# Mutating a nanobody against a Caulobacter DUF1871 protein

The target is a DUF1871 family protein from Caulobacter, possibly a single domain of it. Its site spans helices and loops, and combines an acidic stretch with hydrophobic patches.

Target sequence: MNVDRKAALRRIDEIRRVLLADWDPLSVGSNPKLSDEYDFCLGKVLKAIDTGEAGRVVDLLVEMEDYLGVGPTNRESLAPVARRLLELPRT

Starting nanobody (VHH): QVQLQESGGGLVQAGGSLRLSCTTSGLTSNGFRLSWFRQAPGEEREFVGAIRWRSGSTDYADSVKGRFTISRDNAKNTFYLQMNSLKTEDTAVYYCAALNRDPDDPFSAYLYWGQGTQVTVSS

In silico complex, binder last:
Amino acid sequence: MNVDRKAALRRIDEIRRVLLADWDPLSVGSNPKLSDEYDFCLGKVLKAIDTGEAGRVVDLLVEMEDYLGVGPTNRESLAPVARRLLELPRT
Amino acid sequence: QVQLQESGGGLVQAGGSLRLSCTTSGLTSNGFRLSWFRQAPGEEREFVGAIRWRSGSTDYADSVKGRFTISRDNAKNTFYLQMNSLKTEDTAVYYCAALNRDPDDPFSAYLYWGQGTQVTVSS
């Protein structure tokens, strides 16, 4: 039974939706043809939210914004995104 | 090793046209999307348009729809951004980016950037 794999894929889908809806620094989140634009960081985001530390999640988002050429964003404005990610079901 | 290189930037008068190229190497044929982004001085980088390599499906930002067209030449591993009816607000460094992924594995995704090419539209 692949219950653990299905749970991980569900978590990834939920993370993707938060990134597209609440973060979206490239303004692509309303376009379903571009829904995978942030997939390059999903694994890193999963690891960051598993620490339970909002500061670690914000640090990662700042790093990803710099990589995307859109930063630096005020850390205060990223805190709500980090909280949304940390509130996601863990399984 | 994935490499992306933009070329074809330059100075052009408003109303004019310019074609940018993005030459790629190291990408697989199995599921990458090539995107164009641009960044003006003091502005955030913004999406311009994208093409999926296998299907040829394209998408564009509203600000460039009807003026810009993305195409490809698979024999040369090259994508083009044809820019028509250029406006001064199109002035920016233009970057190509490649999202390379296995569609069935979200952890396989990698995003690569080119170095950028300057486009300057004068009035």
């Amino acid at each position: 039974m692949n219950v653990d794999r299905k749970a991980a894929l569900r978590r990834i889908d939920e993370i993707r939706r938060v990134l597209l809806a609440d973060w979206d620094p490239l303004s692509v989140g309303s376009n379903p043809k571009l829904s995978d634009e942030y997939d390059f960081c999903l694994g890193k985001v999963l690891k960051a939210i598993d620490t339970g530390e909002a500061g670690r999640v914000v640090d990662l988002l700042v790093e990803m914004e710099d990589y995307l050429g859109v930063g630096p964003t005020n850390r205060e404005s990223l805190a709500p995104v980090a909280r949304r990610l940390l509130e996601l079901p863990r399984t | 090793q994935v490499q992306l290189q933009e070329s074809g930037g330059g100075l052009v008068q408003a109303g004019g046209s310019l074609r940018l190229s993005c030459t790629t190497s190291g990408l697989t044929s199995n599921g990458f999307r090539l995107s164009w982004f641009r960044q003006a001085p003091g502005e955030e980088r913004e999406f311009v348009g994208a093409i999926r390599w296998r299907s040829g499906s394209t998408d564009y930002a509203d600000s460039v729809k009807g003026r810009f067209t993305i195409s490809r030449d698979n024999a040369k591993n090259t994508f083009y951004l044809q820019m028509n009816s250029l406006k001064t607000e199109d002035t920016a460094v233009y970057y190509c980016a490649a999202l390379n992924r296995d569609p069935d594995d979200p952890f396989s995704a990698y995003l690569y950037w080119g170095q950028g090419t300057q486009v300057t539209v004068s009035s």

Residues are numbered sequentially along each chain, not by an antibody scheme. Every structure and outcome here is computed, so each verdict reflects a predicted interface rather than an experiment.

Initially, binder R33, R52 and R101 form salt bridges within the acidic stretch of target D36, E37 and D39. The binder's CDR3 loop also covers target I12, F40 and Y67, while its framework rests against target loops. Each round mutates the working design, the best binder so far.

## Round 1: R33→Y, S57→G and F107→S

The variant with R33→Y, S57→G and F107→S is compared with the working design, and its predicted binding is worse. Binder R33, in CDR1, pairs with target D36 and E37; S57, in CDR2, grazes target K33; and F107, in CDR3, covers target I12, G43 and L46. The variant has no reliable pose. Losing either the charge or the hydrophobic cover could be responsible, and the mutations are discarded.

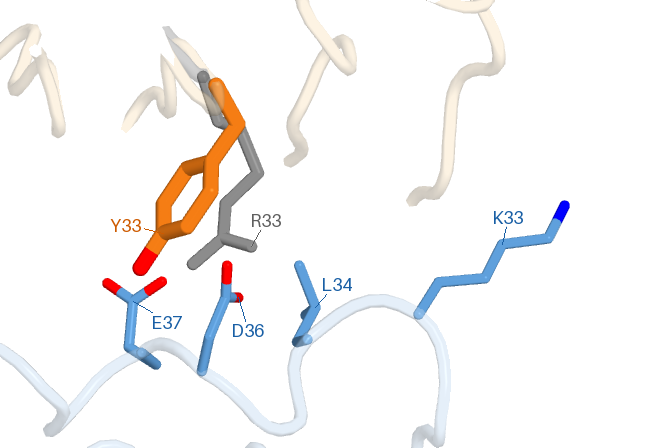
R33→Y is overlaid on the earlier pose, with the old side chain gray, the new one orange and target K33, L34, D36 and E37 blue. Here and below, any dashes link polar atoms that lie close in one sampled model; some don't hold up in repeat predictions, and the text doesn't count them.

## Round 2: R52→S and R101→P

Together, R52→S and R101→P give a probable impairment in modelled binding. Binder R52, in CDR2, hydrogen-bonds to the backbone of target K33 and pairs with target D36. Binder R101, in CDR3, pairs with target D39. The variant cannot be placed with confidence and is dropped. Proline may distort CDR3, but its effect is not separated from that of serine.

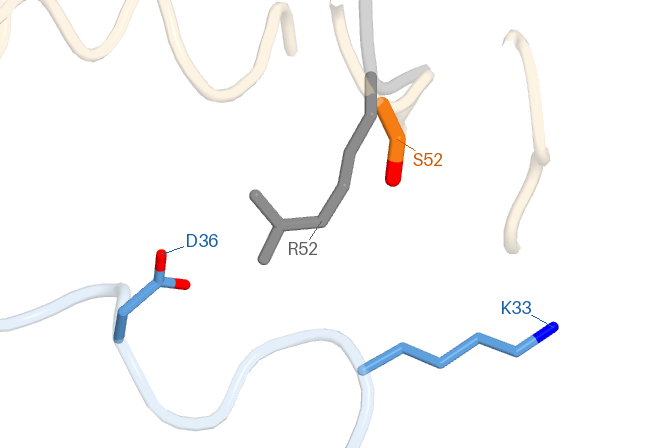
R52→S is overlaid on the earlier pose beside target K33 and D36.

## Round 3: D59→P

As far as predicted binding goes, D59→P is detrimental. Binder D59, in CDR2, hydrogen-bonds to target N31 and lies against target K33. A proline side chain cannot make that bond, which may matter in this design, although no dependable pose is available to check. The working design is unchanged.

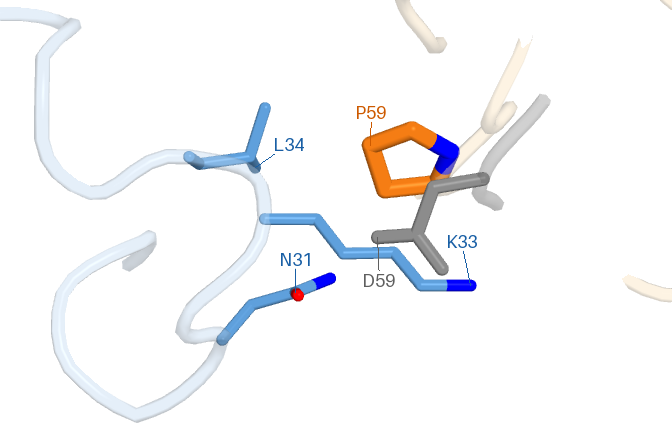
D59→P is shown with target N31, K33 and L34.

## Round 4: F107→Y

After F107→Y, the predicted affinity is about the same. Tyrosine covers target I12, G43 and L46 as phenylalanine does, while neighboring binder P106 loses contact with target L9 and I12. The added hydroxyl appears to offer this nonpolar patch nothing useful, and the mutation is not kept.

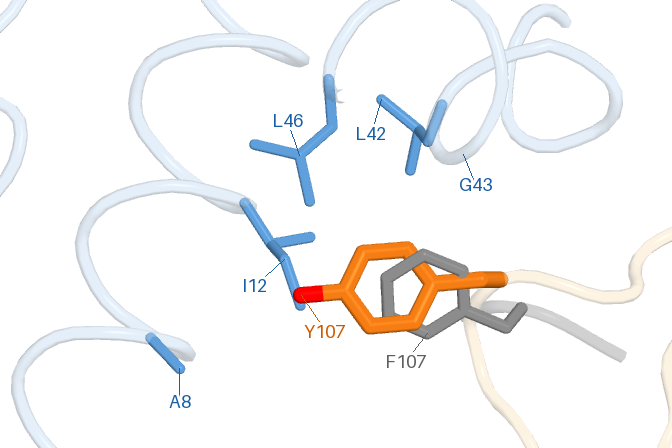
F107→Y is shown with target I12, G43 and L46.

## Round 5: R101→H, D104→N and L111→W

The variant with R101→H, D104→N and L111→W is predicted to bind worse than the working design. All three lie in CDR3. Beforehand, R101 pairs with target D39, D104 brushes target R5, and L111 sits against target F40 and Y67, its backbone hydrogen-bonding to the latter. Tryptophan may be too bulky there, but without a trustworthy pose the cause remains open. None is retained.

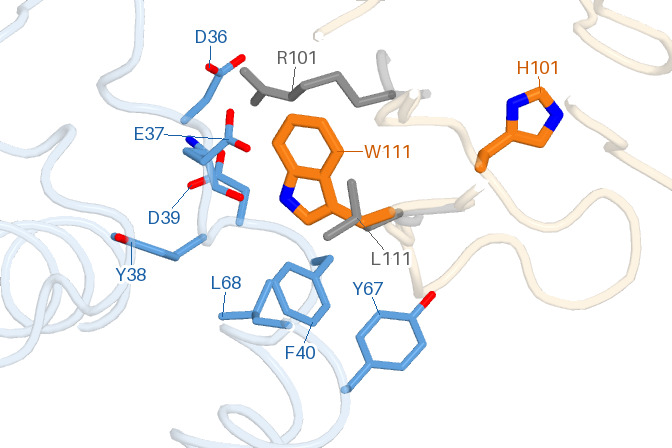
L111→W and R101→H are overlaid on the earlier pose near target D36, D39, F40 and Y67.

## Round 6: R52→N and Y110→D

R52→N with Y110→D is a probable improvement in modelled binding. Binder N52 gives up the arginine's bonds to target K33 and D36 and finds no lasting partner. Position 110, in CDR3, only skims target F40 before and after. The contacts do not explain the gain, and neither mutation can be credited alone. Both enter the working design.

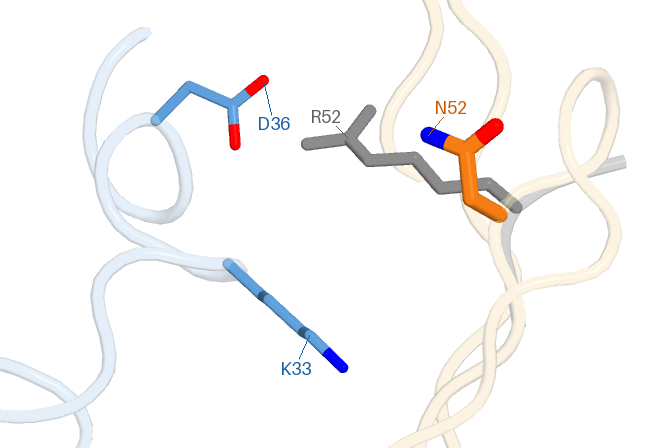
R52→N is shown with target K33 and D36.

## Round 7: P106→V

For predicted binding, P106→V is roughly neutral. Either residue at this CDR3 position touches target I12, suggesting that a small nonpolar side chain serves with or without proline's ring. The working design keeps P106.

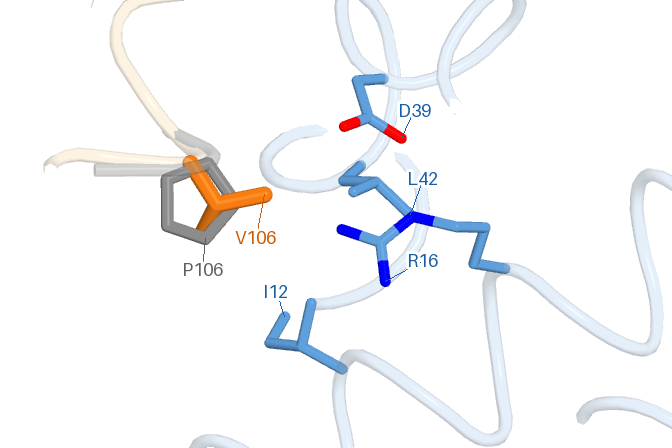
P106→V is shown with target I12, R16, D39 and L42.

## Round 8: R33→V

After R33→V, the expected affinity is far lower. Binder R33 forms salt bridges with target D36 and E37, hydrogen-bonds to the backbone of target K33 and leans on target L34. Valine lacks both the reach and the polar groups for those bonds, and the variant yields no convincing pose. This single mutation points to R33 as an anchor, and the arginine stays.

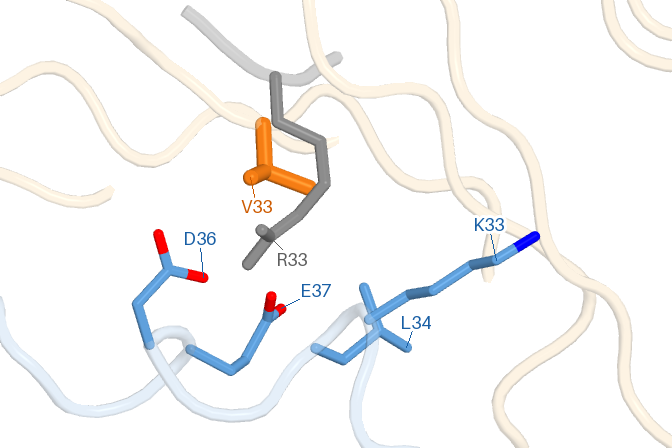
R33→V is shown with target K33, L34, D36 and E37.

## Round 9: N52→S, R101→P and L111→I

Set against the working design, the variant with N52→S, R101→P and L111→I has far worse predicted binding. Binder N52 has no stable contact to lose, but R101 pairs with target D36 and D39, and L111 meets target F40 and Y67. Proline or the β-branched isoleucine could disturb the CDR3 backbone, though the variant's pose is too uncertain to tell. All three are discarded.

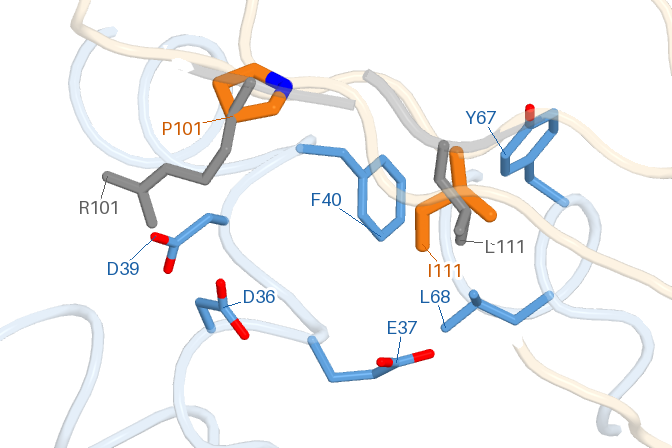
L111→I and R101→P are overlaid on the earlier pose near target D36, D39, F40 and Y67.

## Round 10: D59→P and F107→I

D59→P with F107→I is a probable impairment in computed binding. Binder P59 exchanges a hydrogen bond to target N31 for packing against target L34. Binder I107 still touches target I12 and G43 but no longer reaches L46. New packing, of binder S57 against target K33 and binder R101 against target D36, apparently does not compensate, and the pair is set aside.

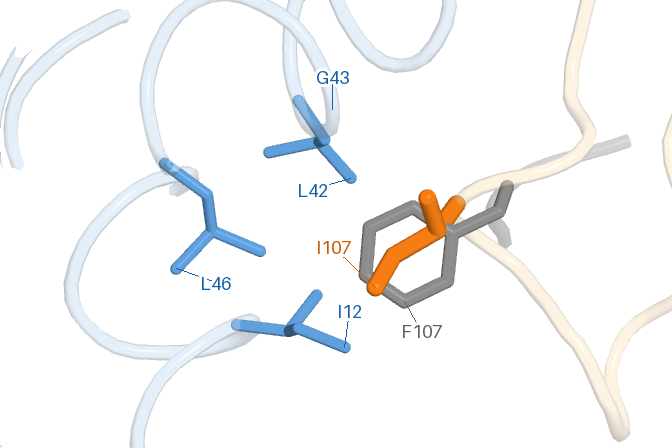
F107→I is shown with target I12, L42, G43 and L46.

## Round 11: L111→V

Where predicted binding is concerned, L111→V is strongly detrimental. Leucine lies against target F40 and Y67 while its backbone bonds to that tyrosine; with valine, no reliable pose emerges. Valine is shorter and branches next to the backbone, so it may fail to reach the aromatic pair or may strain the hydrogen bond. It is not adopted.

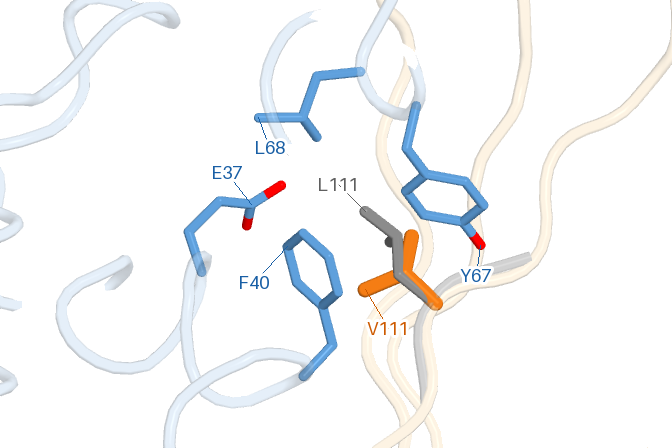
L111→V is shown with target E37, F40, Y67 and L68.

## Round 12: D59→P, R101→L and L111→H

After D59→P, R101→L and L111→H, the modelled affinity is far lower. The mutations remove the side chain that bonds to target N31, remove the charge facing target D36 and D39, and alter the residue against target F40 and Y67. The variant cannot be positioned confidently, so no single loss can be blamed. The working design stands.

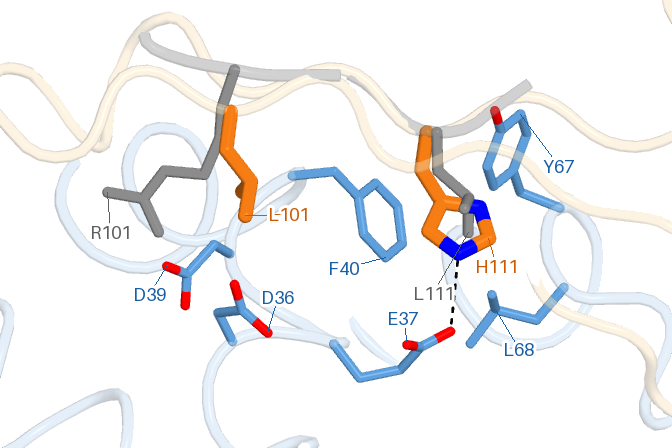
L111→H and R101→L are shown with target D36, D39, F40 and Y67.

## Round 13: S55→D, F107→I and L111→H

The variant with S55→D, F107→I and L111→H is predicted to bind far better than the working design. Binder H111 preserves the packing against target F40 and Y67 and the backbone bond, and adds another hydrogen bond to that tyrosine. Binder I107 touches only target I12, and position 55, in CDR2, has no persistent contact before or after. Binder R101 now rests against target D36 and loses its salt bridge to target D39.

Histidine's ring can both pack and hydrogen-bond, which plausibly suits a tyrosine partner, but the gain belongs to the three mutations together. All are carried forward.

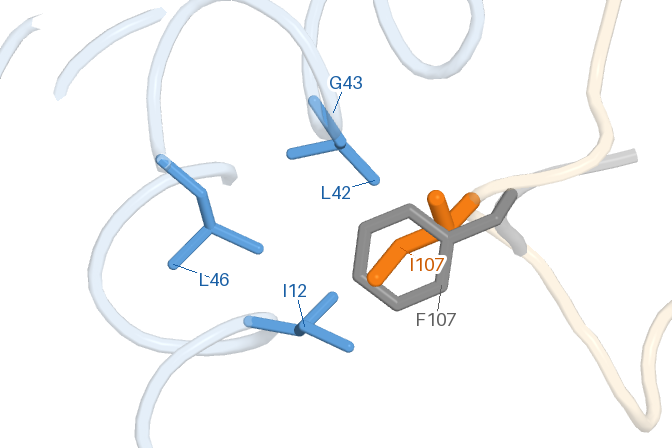
F107→I is shown with target I12, L42, G43 and L46.

## Round 14: A109→F

A109→F is a probable impairment of predicted binding, and a large one. Binder A109, in CDR3, sits against target D39, and phenylalanine touches target F40 as well. Added contact need not be favorable: the ring may crowd the loop or screen the aspartate from water. Alanine stays.

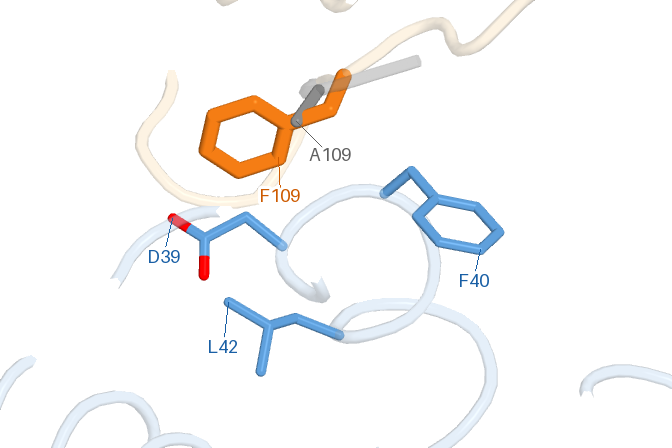
A109→F is shown with target D39, F40 and L42.

## Round 15: R101→L

As far as computed binding goes, R101→L is beneficial. Leucine keeps the packing against target D36 while giving up the salt bridge to it. Elsewhere, binder E44 gains a hydrogen bond to the backbone of target G71, and binder L99 shifts from target D36 to F40. With binder R33 available to the acidic stretch, nonpolar packing may be enough at position 101. The mutation is kept.

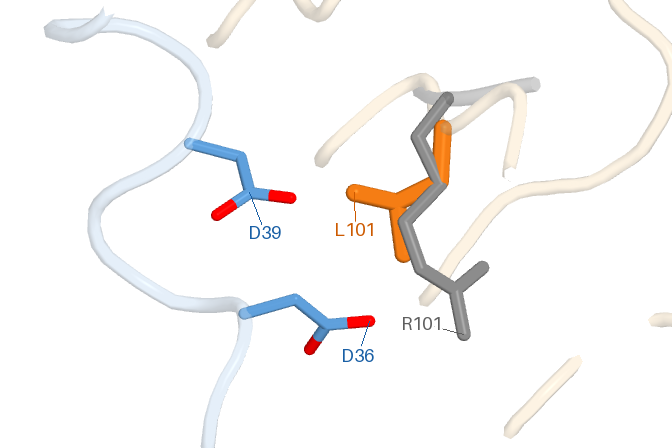
R101→L is shown with target D36 and D39.

## Round 16: D59→P

After D59→P, the predicted affinity is higher. Proline loses the hydrogen bond to target N31 but lies against both target K33 and L34. Binder N52 gains a hydrogen bond to the backbone of target K33, and binder S57 packs against the same residue, suggesting a closer fit of CDR2. P59 joins the working design.

The same mutation is unfavorable in round 3, so its value depends on the surrounding sequence. Indeed, this design differs from the poorly rated variant of round 12 only by S55→D and F107→I.

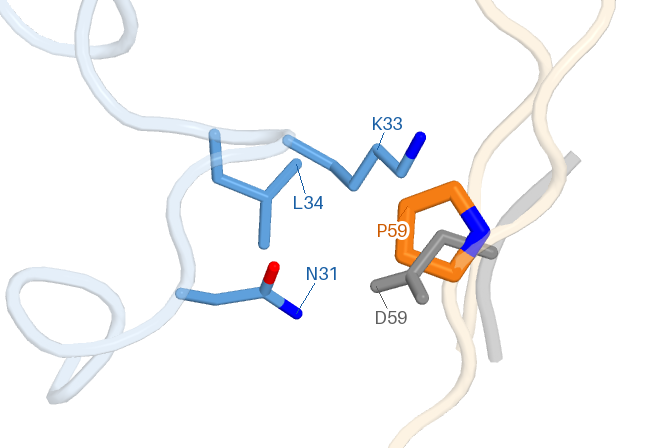
D59→P is shown with target N31, K33 and L34.

## Round 17: L99→V, D105→S and P106→L

Compared with the working design, the variant with L99→V, D105→S and P106→L has far worse modelled binding. Within CDR3, L99 contacts target E37 and F40, D105 has no regular partner, and P106 meets target L9 and I12. Shortening residue 99 or enlarging residue 106 could spoil the fit, but there is no dependable pose to distinguish the causes. None is kept.

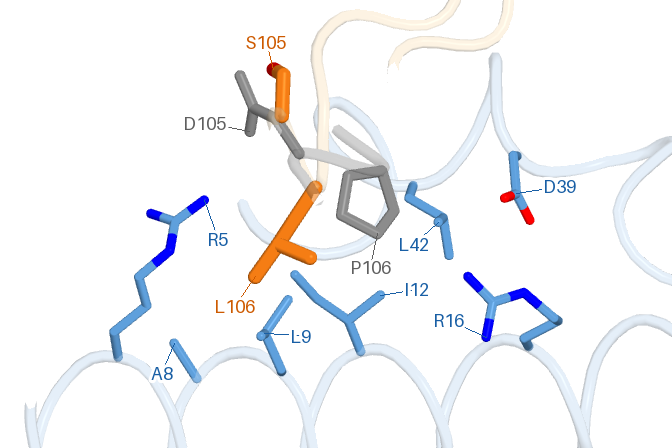
P106→L and D105→S are overlaid on the earlier pose near target R5, L9, I12 and R16.

## Round 18: I107→V

I107→V is probably a wash for predicted binding. Isoleucine here touches target I12, L42 and G43, whereas valine reaches only I12. The outer contacts therefore seem to contribute little in this design, which retains I107.

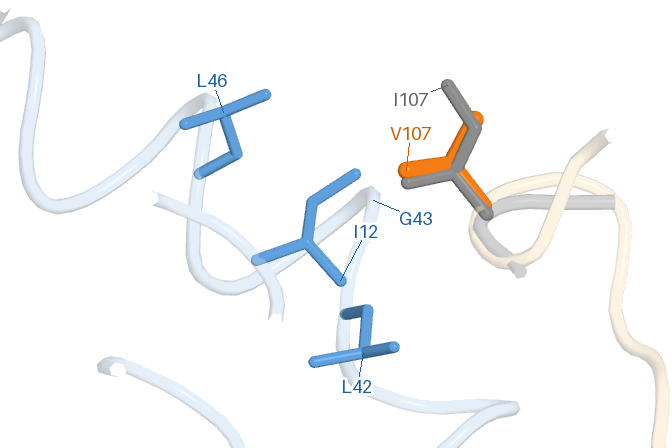
I107→V is shown with target I12, L42, G43 and L46.

## The final design and what the target wants

The best design is that of round 16, carrying R52→N, S55→D, D59→P, R101→L, F107→I, Y110→D and L111→H. Its interface is modelled with confidence, and its predicted binding is far better than that of the starting nanobody.

Final sequence: QVQLQESGGGLVQAGGSLRLSCTTSGLTSNGFRLSWFRQAPGEEREFVGAINWRDGSTPYADSVKGRFTISRDNAKNTFYLQMNSLKTEDTAVYYCAALNLDPDDPISADHYWGQGTQVTVSS

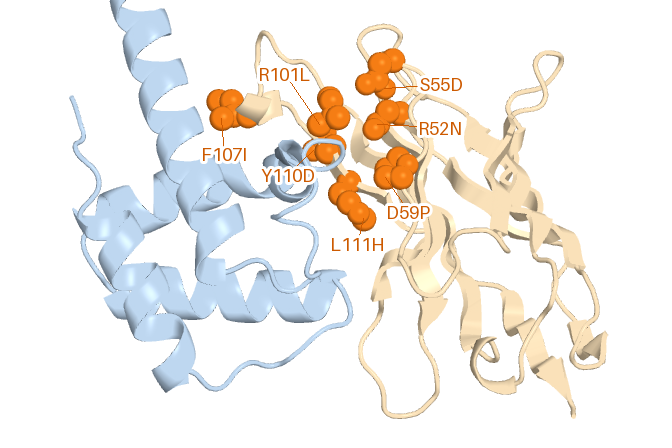
The final complex shows the target in pale blue and the binder in pale orange, with side chains that differ from the start as orange spheres.

The predictions favor arginine at binder position 33, facing target D36 and E37. At 111 they favor a side chain that packs against target F40 and Y67, with the hydrogen-bonding histidine present in the best combination. Target I12 accepts proline or valine at binder 106 and a range of hydrophobic residues at 107. Once D55, I107 and H111 are in place, leucine is preferred at 101, and then proline at 59. Binder framework residues F37, E44, R45, F47 and W113 complete the modelled interface, though their roles are untested.

The predictions disfavor valine at 33 or 111 and a bulky ring in place of A109. Proline at 101, serine at 107, tryptophan or isoleucine at 111, and the round 17 mutations fare poorly too, but only as parts of combinations, so those cautions are weaker. Overall, they favor a well-placed positive charge amid closely fitting packing over an arginine for every acid on the target.